The target is an Ig-like domain of human obscurin-like protein 1: PERIVHPAARSLDLHFGAPGRVELRCEVAPAGSQVRWYKDGLEVEASDALQLGAEGPTRTLTLPHAQPEDAGEYVCETRHEAITFNVILAEPPVQ

The starting binder is an antibody Fv: VH: QVQLVQSGAEVKKPGASVKVSCKASGYSFLTGLMHWVRQAPGQGLEWMGRIYPNDGSTKYAPRLQDRVTMTRDTSTSTVYMELSSLRSEDTAVYYCARIGFFEKKQSYWGQGTTVTVSS VL: DVVMTQSPLSLPVTLGQPASISCKSSQSLVGRFKSKALNWFQQRPGQSPRRLIYEISNRSSGVPDRFSGSGSGTDFTLKISRVEAEDVGVYYCMQMLQTPWTFGQGTRLEIK

Co-folded model of the target and the binder:
Amino acid sequence: PERIVHPAARSLDLHFGAPGRVELRCEVAPAGSQVRWYKDGLEVEASDALQLGAEGPTRTLTLPHAQPEDAGEYVCETRHEAITFNVILAEPPVQ
Amino acid sequence: QVQLVQSGAEVKKPGASVKVSCKASGYSFLTGLMHWVRQAPGQGLEWMGRIYPNDGSTKYAPRLQDRVTMTRDTSTSTVYMELSSLRSEDTAVYYCARIGFFEKKQSYWGQGTTVTVSS
Amino acid sequence: DVVMTQSPLSLPVTLGQPASISCKSSQSLVGRFKSKALNWFQQRPGQSPRRLIYEISNRSSGVPDRFSGSGSGTDFTLKISRVEAEDVGVYYCMQMLQTPWTFGQGTRLEIK
């Protein structure tokens, strides 16, 4: 079966300051396993605003200049497993 | 082989509810989205919503949001669509569908379930 | 909601001749993270729909090469280079850019 071996958690929260760089990373086994990426239930594709990477077993989704509207639920999915990244806009510190 | 098998035809009175099942086989049930689409007689297709079997999360078409509920049973690889407060305009064939499959960008559709709402 | 408008709604065609179906969207189907959100479906009489074309121009597995899709932005076209008897049915375009996903009204292709 095609697995997501790292991280072990199936759901992660990530906070970012906008605009800012966001990188979602997971490791698959076997190393050649294909993945699909979703944001809020819609499959995403590489563009100027979103980079998809595959190097060895590592699969990445990068938002080089994430905007506030890029917060949301991102999913990386093999044929058999999935992991959720909850990308959350960080609040400014309260003085 | 990916296969989606739906429950049988239903006849209902206005104001009742209907629950249609869709049993999946031939793939990993927890991956990918399951969609529901309906087609009134002689009419086109209308997307009703989708469920993600992995966590049960749903998104519904706004026109139906107050009357539709989608659930799944991971132990039987089955998705359900329930539509309440039925009206005559809900008479349609209801399809479950898996769209955006990994391999070859195919789609797989159930055979359809005819729901007839009449007094 | 993104409105999908097809023309013609009825398309009688002589066997062996080309056919062309137009689909227009009420807004561009190029999104921030998804740039090719247009699909074509075929529904043969008495059957469930099946996907013919995804991402504007890519044929799904098992779809004959006489089917082709093209277009960009808001204007899209499905072409059948030589219509065969098995092509009878209703053809729908569908946008997958944002929910609710929406279909065109359908184009009924018939052999005249």

The site consists of strands and their adjoining loops. The heavy chain covers the target around R36, G41 and E77 to E81, while light-chain F33 rests in a largely hydrophobic patch that includes target V44, A49, L50 and L63. Residues are numbered sequentially along each chain. All structures and binding outcomes here are computed, not measured. Each candidate is built on, and compared with, the best design so far, called the baseline.

## Candidate 1: heavy-chain 52

For Y to L at heavy-chain position 52, computed binding is essentially unaltered. The tyrosine, in CDR-H2, only grazes target V75, E77 and A82. With leucine the pose shifts, and the side chain is similarly marginal near target E73, T84 and N86. The starting design remains the baseline.

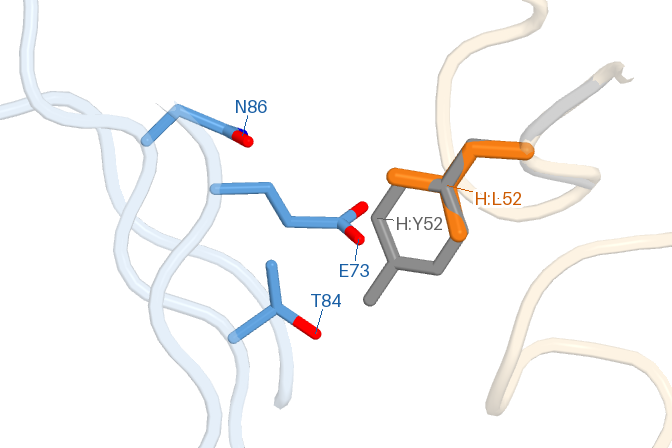
Y to L at heavy-chain position 52, with the old binder laid onto the new pose, the old side chain gray, the new one orange, and target E73, T84 and N86 blue. Each close-up shows one of several predicted models, with close polar atoms joined by dashes; the discussion ignores those that don't recur across predictions.

## Candidate 2: heavy-chain 52 and light-chain 101

Grafting Y to L at heavy-chain position 52 and W to Y at light-chain position 101 onto the baseline improves its predicted grip. The leucine now lies against target T84. In CDR-L3, the tryptophan has no stable contact, whereas tyrosine hydrogen-bonds to the backbone of target D40. Since leucine alone is neutral, the gain probably comes from the tyrosine or from the pairing. Both swaps carry forward.

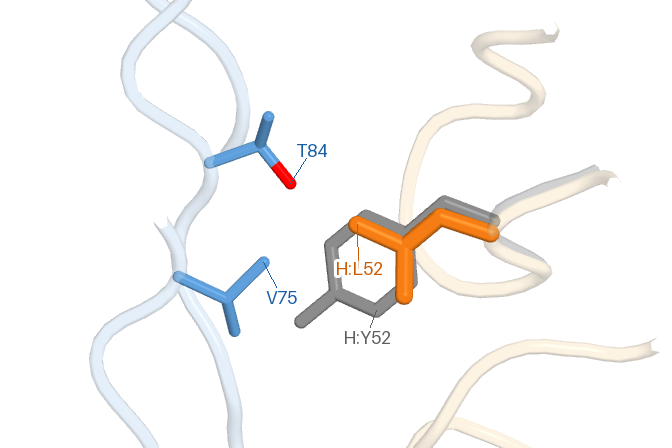
Y to L at heavy-chain position 52 near target V75 and T84, with the old binder overlaid on the new pose.

## Candidate 3: light-chain 97

With L to V at light-chain position 97, predicted binding deteriorates. This CDR-L3 leucine only brushes target L42, and the valine variant cannot be placed reliably, so the contacts do not explain the loss. Leucine stays.

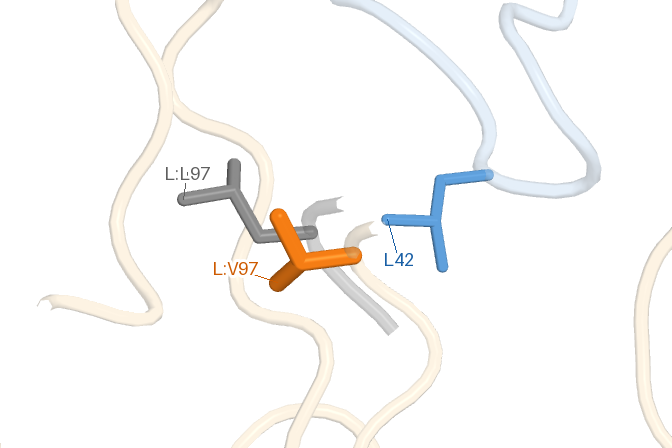
L to V at light-chain position 97, beside target L42.

## Candidate 4: light-chain 33

F to K at light-chain position 33 brings a large predicted impairment. The CDR-L1 phenylalanine nestles among target K39, V44, A49, L50, L63, D70 and Y74, and its backbone hydrogen-bonds to that of E45. The variant has no dependable pose, but a narrow, flexible, charged side chain is plausibly a poor substitute for a flat ring in this patch. The swap is dropped.

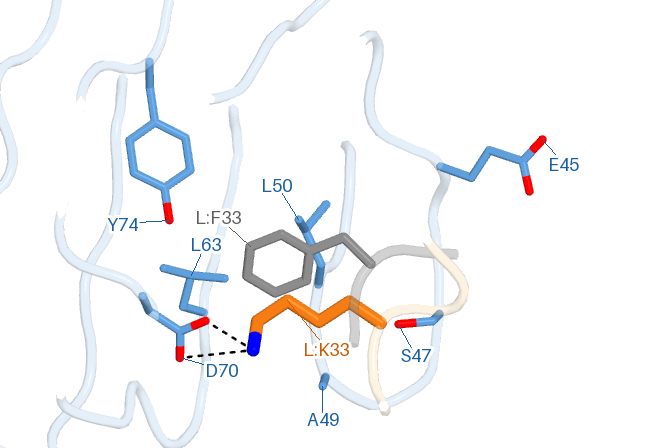
F to K at light-chain position 33, with target residues including A49, L50, L63 and Y74.

## Candidate 5: light-chain 96

With M to I at light-chain position 96, the modelled interaction is greatly reinforced. Methionine in this CDR-L3 position hardly reaches target L42, while isoleucine sits firmly against it. The stiffer, branched side chain probably makes a better hydrophobic partner. Elsewhere, heavy-chain N54 gains contacts with target R10 and A82, which may contribute. This candidate becomes the baseline.

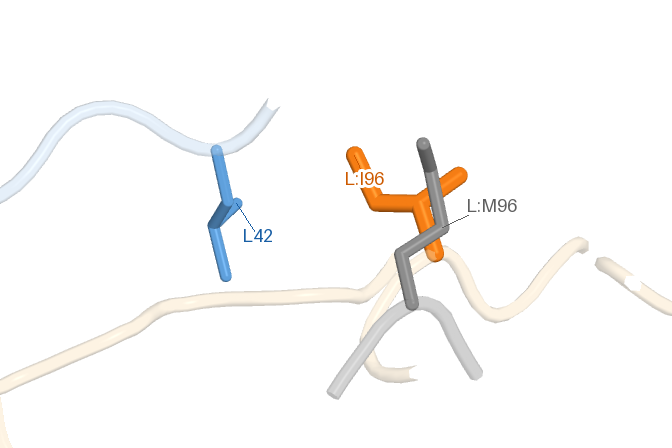
M to I at light-chain position 96, beside target L42.

## Candidate 6: light-chain 33

The predicted grip with F to R at light-chain position 33 is about as tight as before. Arginine gives up much of the ring's hydrophobic contact but still meets target L50, forms a salt bridge with D70 and makes a backbone hydrogen bond with E45. Its flat guanidinium group may compensate in a way that lysine's amine cannot. The baseline keeps phenylalanine.

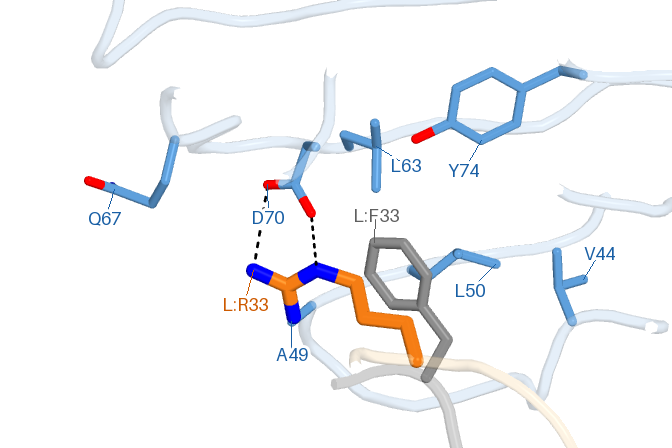
F to R at light-chain position 33, with target residues including V44, L50, L63 and D70.

## Candidate 7: light-chain 35

S to W at light-chain position 35 is a predicted wash. The CDR-L1 serine touches target L42, whereas tryptophan leans on target E45, and neighbouring light-chain K34 takes up contact with L42. The added bulk seems to redistribute contacts without net benefit, and serine is retained.

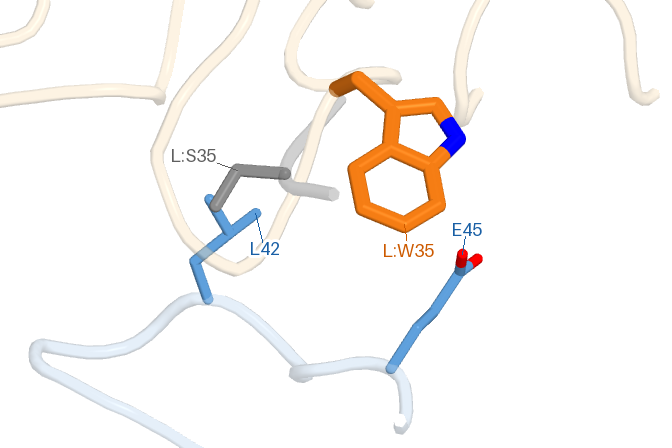
S to W at light-chain position 35, near target L42 and E45.

## Candidate 8: heavy-chain 31

For T to S at heavy-chain position 31, computed binding is much weaker. The CDR-H1 threonine fits against target E77, H80 and E81, while serine only skims E77. Heavy-chain S28 also loses contact with target H80, and heavy-chain G32 loses its backbone hydrogen bond to target E77. Threonine's methyl group probably helps seat the whole loop, and the baseline keeps it.

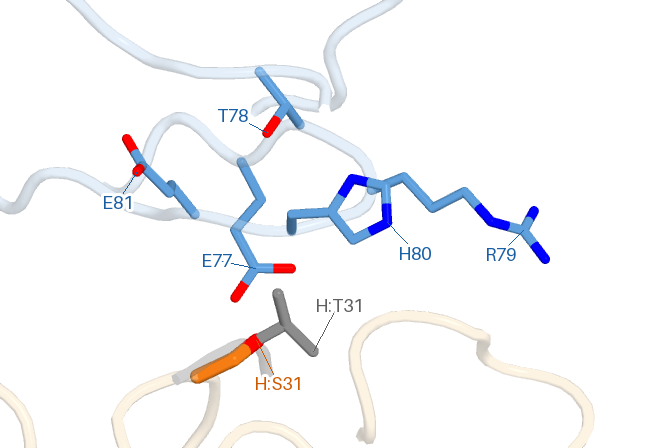
T to S at heavy-chain position 31, alongside target E77 to E81.

## Candidate 9: heavy-chain 103

Introducing E to L at heavy-chain position 103 loosens the baseline's predicted grip. The CDR-H3 glutamate forms a salt bridge with target R79, which leucine scarcely contacts. Loss of that charge pair is the likely cost, despite new contacts from heavy-chain F101 to target V75 and E77. The swap is not kept.

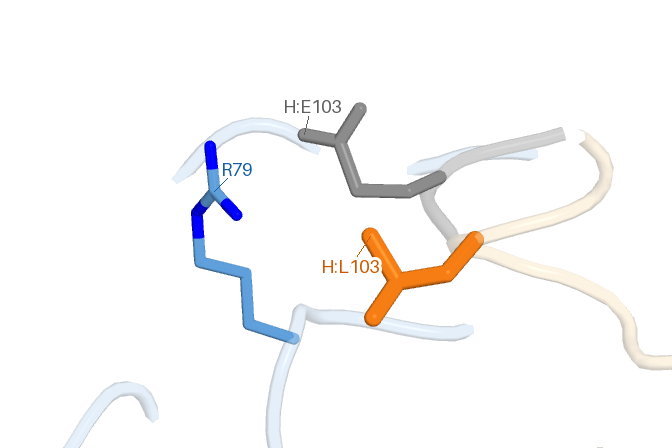
E to L at heavy-chain position 103, beside target R79.

## Candidate 10: heavy-chain 102

With F to E at heavy-chain position 102, binding is expected to deteriorate. The CDR-H3 phenylalanine lies against target R79 and makes a backbone hydrogen bond to R36. Glutamate keeps neither and only brushes target Y38. Despite the nearby arginines, this spot appears to suit a broad ring better than a negative charge. Phenylalanine stays.

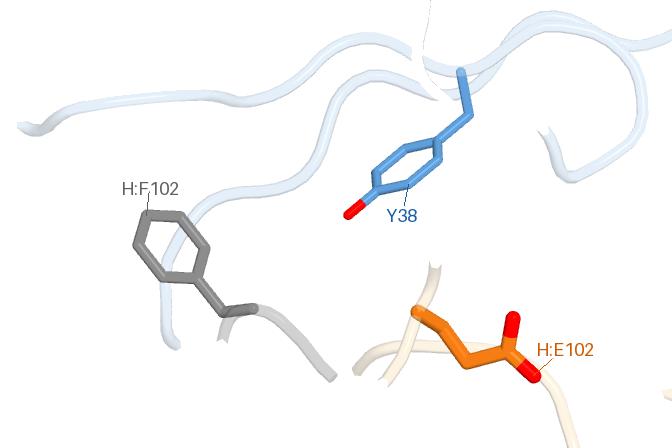
F to E at heavy-chain position 102 near target Y38, with the old binder overlaid on the new pose.

## Candidate 11: heavy-chain 55

D to S at heavy-chain position 55 makes little predicted difference. The CDR-H2 aspartate rests against target S11, while serine has only glancing contact with S11, E73 and T84. Gains elsewhere, including a backbone hydrogen bond from heavy-chain F101 to target E77, may balance the losses. The baseline is unchanged.

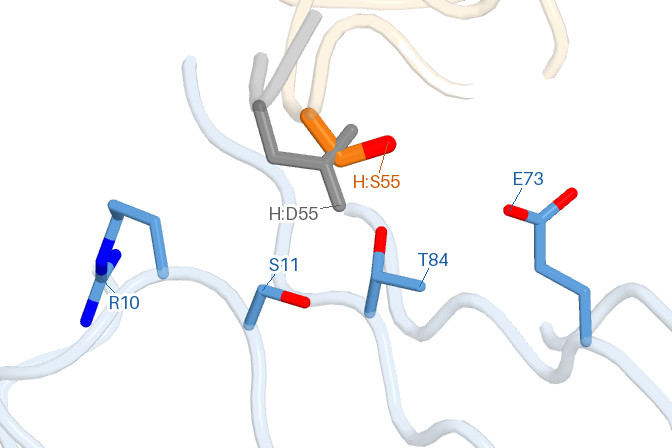
D to S at heavy-chain position 55, near target R10, S11, E73 and T84.

## Candidate 12: heavy-chain 57

With S to H at heavy-chain position 57, the modelled interaction is slightly undermined. Both residues hydrogen-bond to target E73 from CDR-H2, and histidine adds close contact with it. However, heavy-chain T31 loses its hold on target H80 and E81, so the larger side chain may disturb the fit elsewhere. Serine is retained.

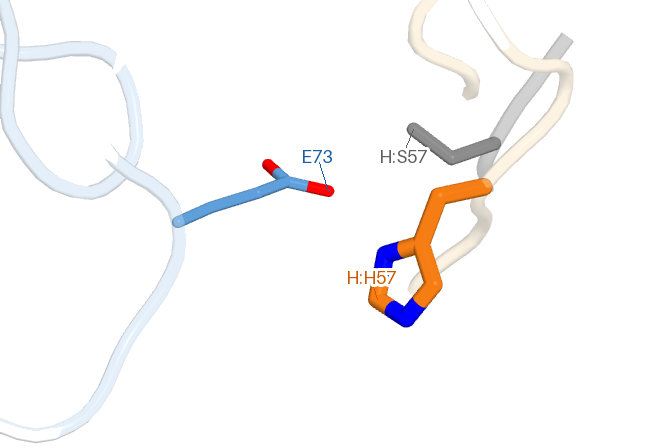
S to H at heavy-chain position 57, beside target E73.

## Candidate 13: heavy-chain 104

The predicted grip with K to Q at heavy-chain position 104 is far looser than before. The CDR-H3 lysine lies along target R36 and E43 and forms a salt bridge with the latter, while glutamine makes no lasting contact. The attraction to E43 apparently outweighs any repulsion from R36. Lysine stays.

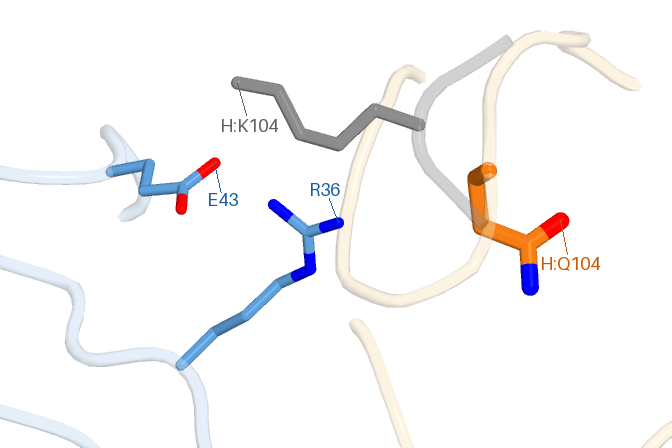
K to Q at heavy-chain position 104, near target R36 and E43.

## Candidate 14: heavy-chain 31 and 55

For T to K at heavy-chain position 31 together with D to T at heavy-chain position 55, computed binding is weaker. Lysine keeps the old contacts and adds a salt bridge to target E77 and hydrogen bonds to the backbone of T78 and R79. Position 55 trades target S11 for T84.

As in candidate 8, heavy-chain S28 loses its contact with target H80 and heavy-chain G32 its bond to target E77. Poorer seating of CDR-H1 may therefore outweigh the new bonds, although neither swap is tested alone. Both are dropped.

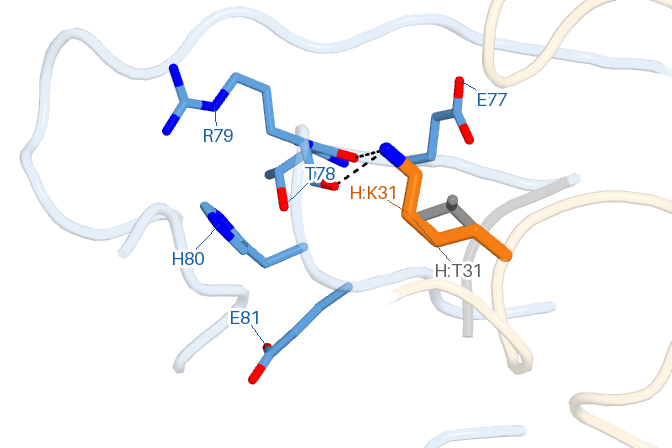
T to K at heavy-chain position 31, alongside target E77 to E81.

## Candidate 15: heavy-chain 54 and light-chain 35

Grafting N to Y at heavy-chain position 54 and S to Y at light-chain position 35 onto the baseline sharply loosens its predicted grip. The CDR-H2 asparagine hydrogen-bonds to target R10, A82 and T84, and the serine touches target L42. No reliable pose emerges for the variant. Because light-chain position 35 tolerates tryptophan, losing the asparagine's bonds is a plausible cause, but the two effects cannot be separated. Neither swap is kept.

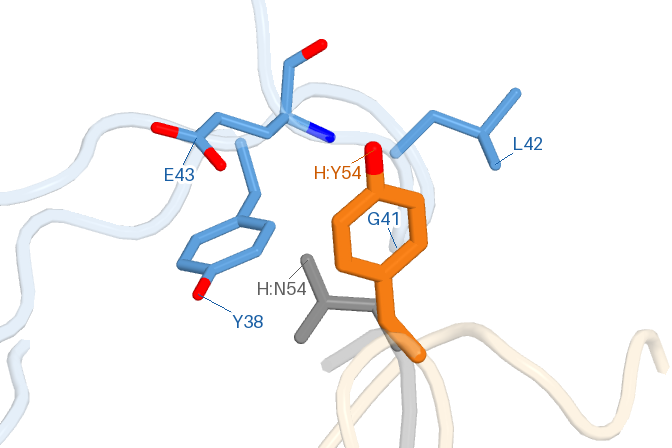
N to Y at heavy-chain position 54, with target Y38, G41, L42 and E43 and the old binder overlaid on the new pose.

## Candidate 16: heavy-chain 99

I to Q at heavy-chain position 99 is a predicted improvement. The CDR-H3 isoleucine has no consistent target contact, whereas glutamine hydrogen-bonds to the backbone of target G41. Its longer, amide-tipped side chain probably satisfies a polar group that a hydrocarbon cannot. This candidate becomes the baseline.

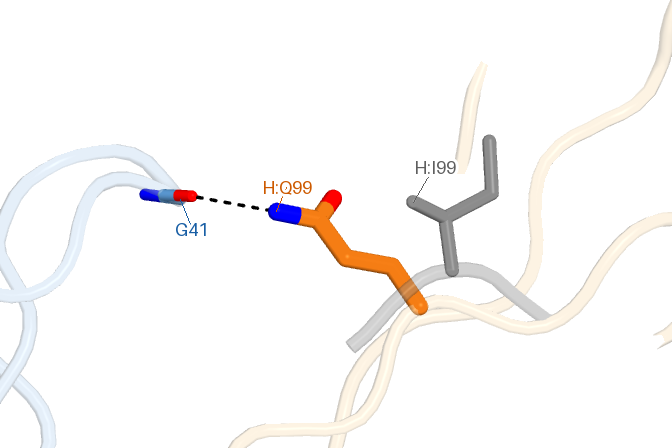
I to Q at heavy-chain position 99, beside target G41.

## Candidate 17: heavy-chain 55

With D to S at heavy-chain position 55 on the updated baseline, predicted binding persists about unchanged. Aspartate here touches target S11 and hydrogen-bonds to T84, while serine only grazes these residues and E73. Heavy-chain N54 picks up a bond to target T84 as it loses bonds to R10 and A82, suggesting that this polar network can rearrange. Aspartate stays.

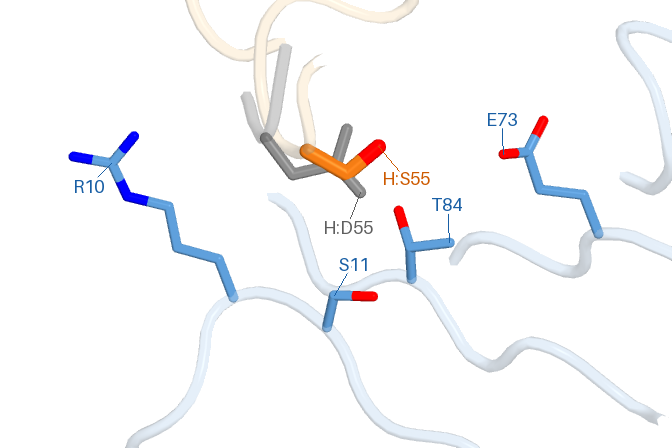
D to S at heavy-chain position 55, with target R10, S11, E73 and T84.

## Candidate 18: heavy-chain 101

F to M at heavy-chain position 101 leaves the modelled binding strength essentially undisturbed. The CDR-H3 phenylalanine covers target R36, Y38, G41 and E43. Methionine retains R36 and Y38 and adds a backbone hydrogen bond to R36, so a sizeable nonpolar side chain may suffice here. The swap is not carried forward.

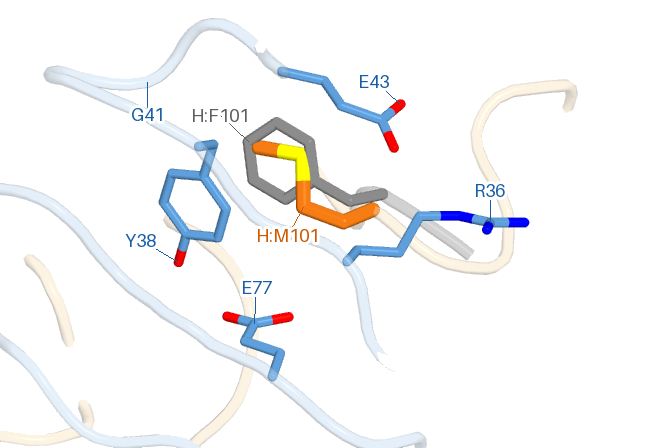
F to M at heavy-chain position 101, near target R36, Y38, G41, E43 and E77.

## The resulting design

Candidate 16 is the best overall, with far better predicted binding than the start. It carries Y to L at heavy-chain position 52, I to Q at heavy-chain position 99, M to I at light-chain position 96 and W to Y at light-chain position 101. Its interface is modelled with confidence.

Its sequence is: VH: QVQLVQSGAEVKKPGASVKVSCKASGYSFLTGLMHWVRQAPGQGLEWMGRILPNDGSTKYAPRLQDRVTMTRDTSTSTVYMELSSLRSEDTAVYYCARQGFFEKKQSYWGQGTTVTVSS VL: DVVMTQSPLSLPVTLGQPASISCKSSQSLVGRFKSKALNWFQQRPGQSPRRLIYEISNRSSGVPDRFSGSGSGTDFTLKISRVEAEDVGVYYCMQILQTPYTFGQGTRLEIK

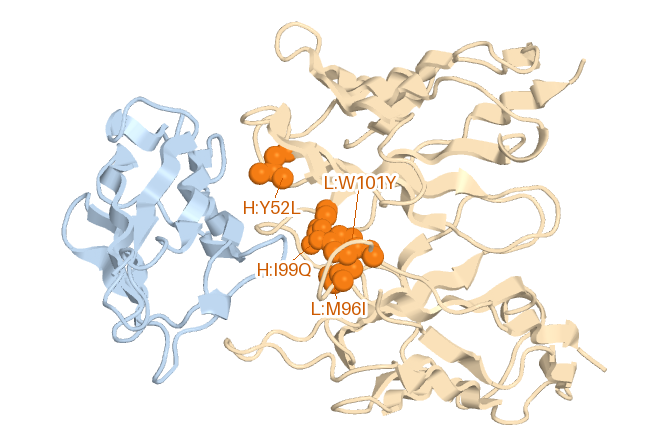
The whole final complex, with the target pale blue, the binder pale orange and the side chains that differ from the start as orange spheres.

## What the target wants

The predictions favor close engagement of the target loop from D40 to E43. This calls for a branched hydrophobic residue at light-chain position 96 against target L42, an amide at heavy-chain position 99 for the backbone of target G41, and a positive charge at heavy-chain position 104 for target E43. Light-chain Y101, bonded to the backbone of target D40, is favored in combination with heavy-chain L52.

Around target E77 to E81, the predictions favor a compact, branched threonine at heavy-chain position 31, an aromatic ring at 102 and an acid at 103, although the salt bridge from 103 is absent in the final model. Small polar residues appear to suit heavy-chain positions 54 and 57, and light-chain position 33 does best with a large side chain ending in a flat group, either phenylalanine or arginine. Heavy-chain positions 55 and 101 and light-chain position 35 tolerate the single swaps tried.

The predictions argue against lysine at light-chain position 33, shortening light-chain L97 or heavy-chain T31, neutralizing heavy-chain E103 or K104, and replacing heavy-chain F102 with an acid. They also suggest avoiding larger side chains that add local contacts at the expense of the fit of CDR-H1.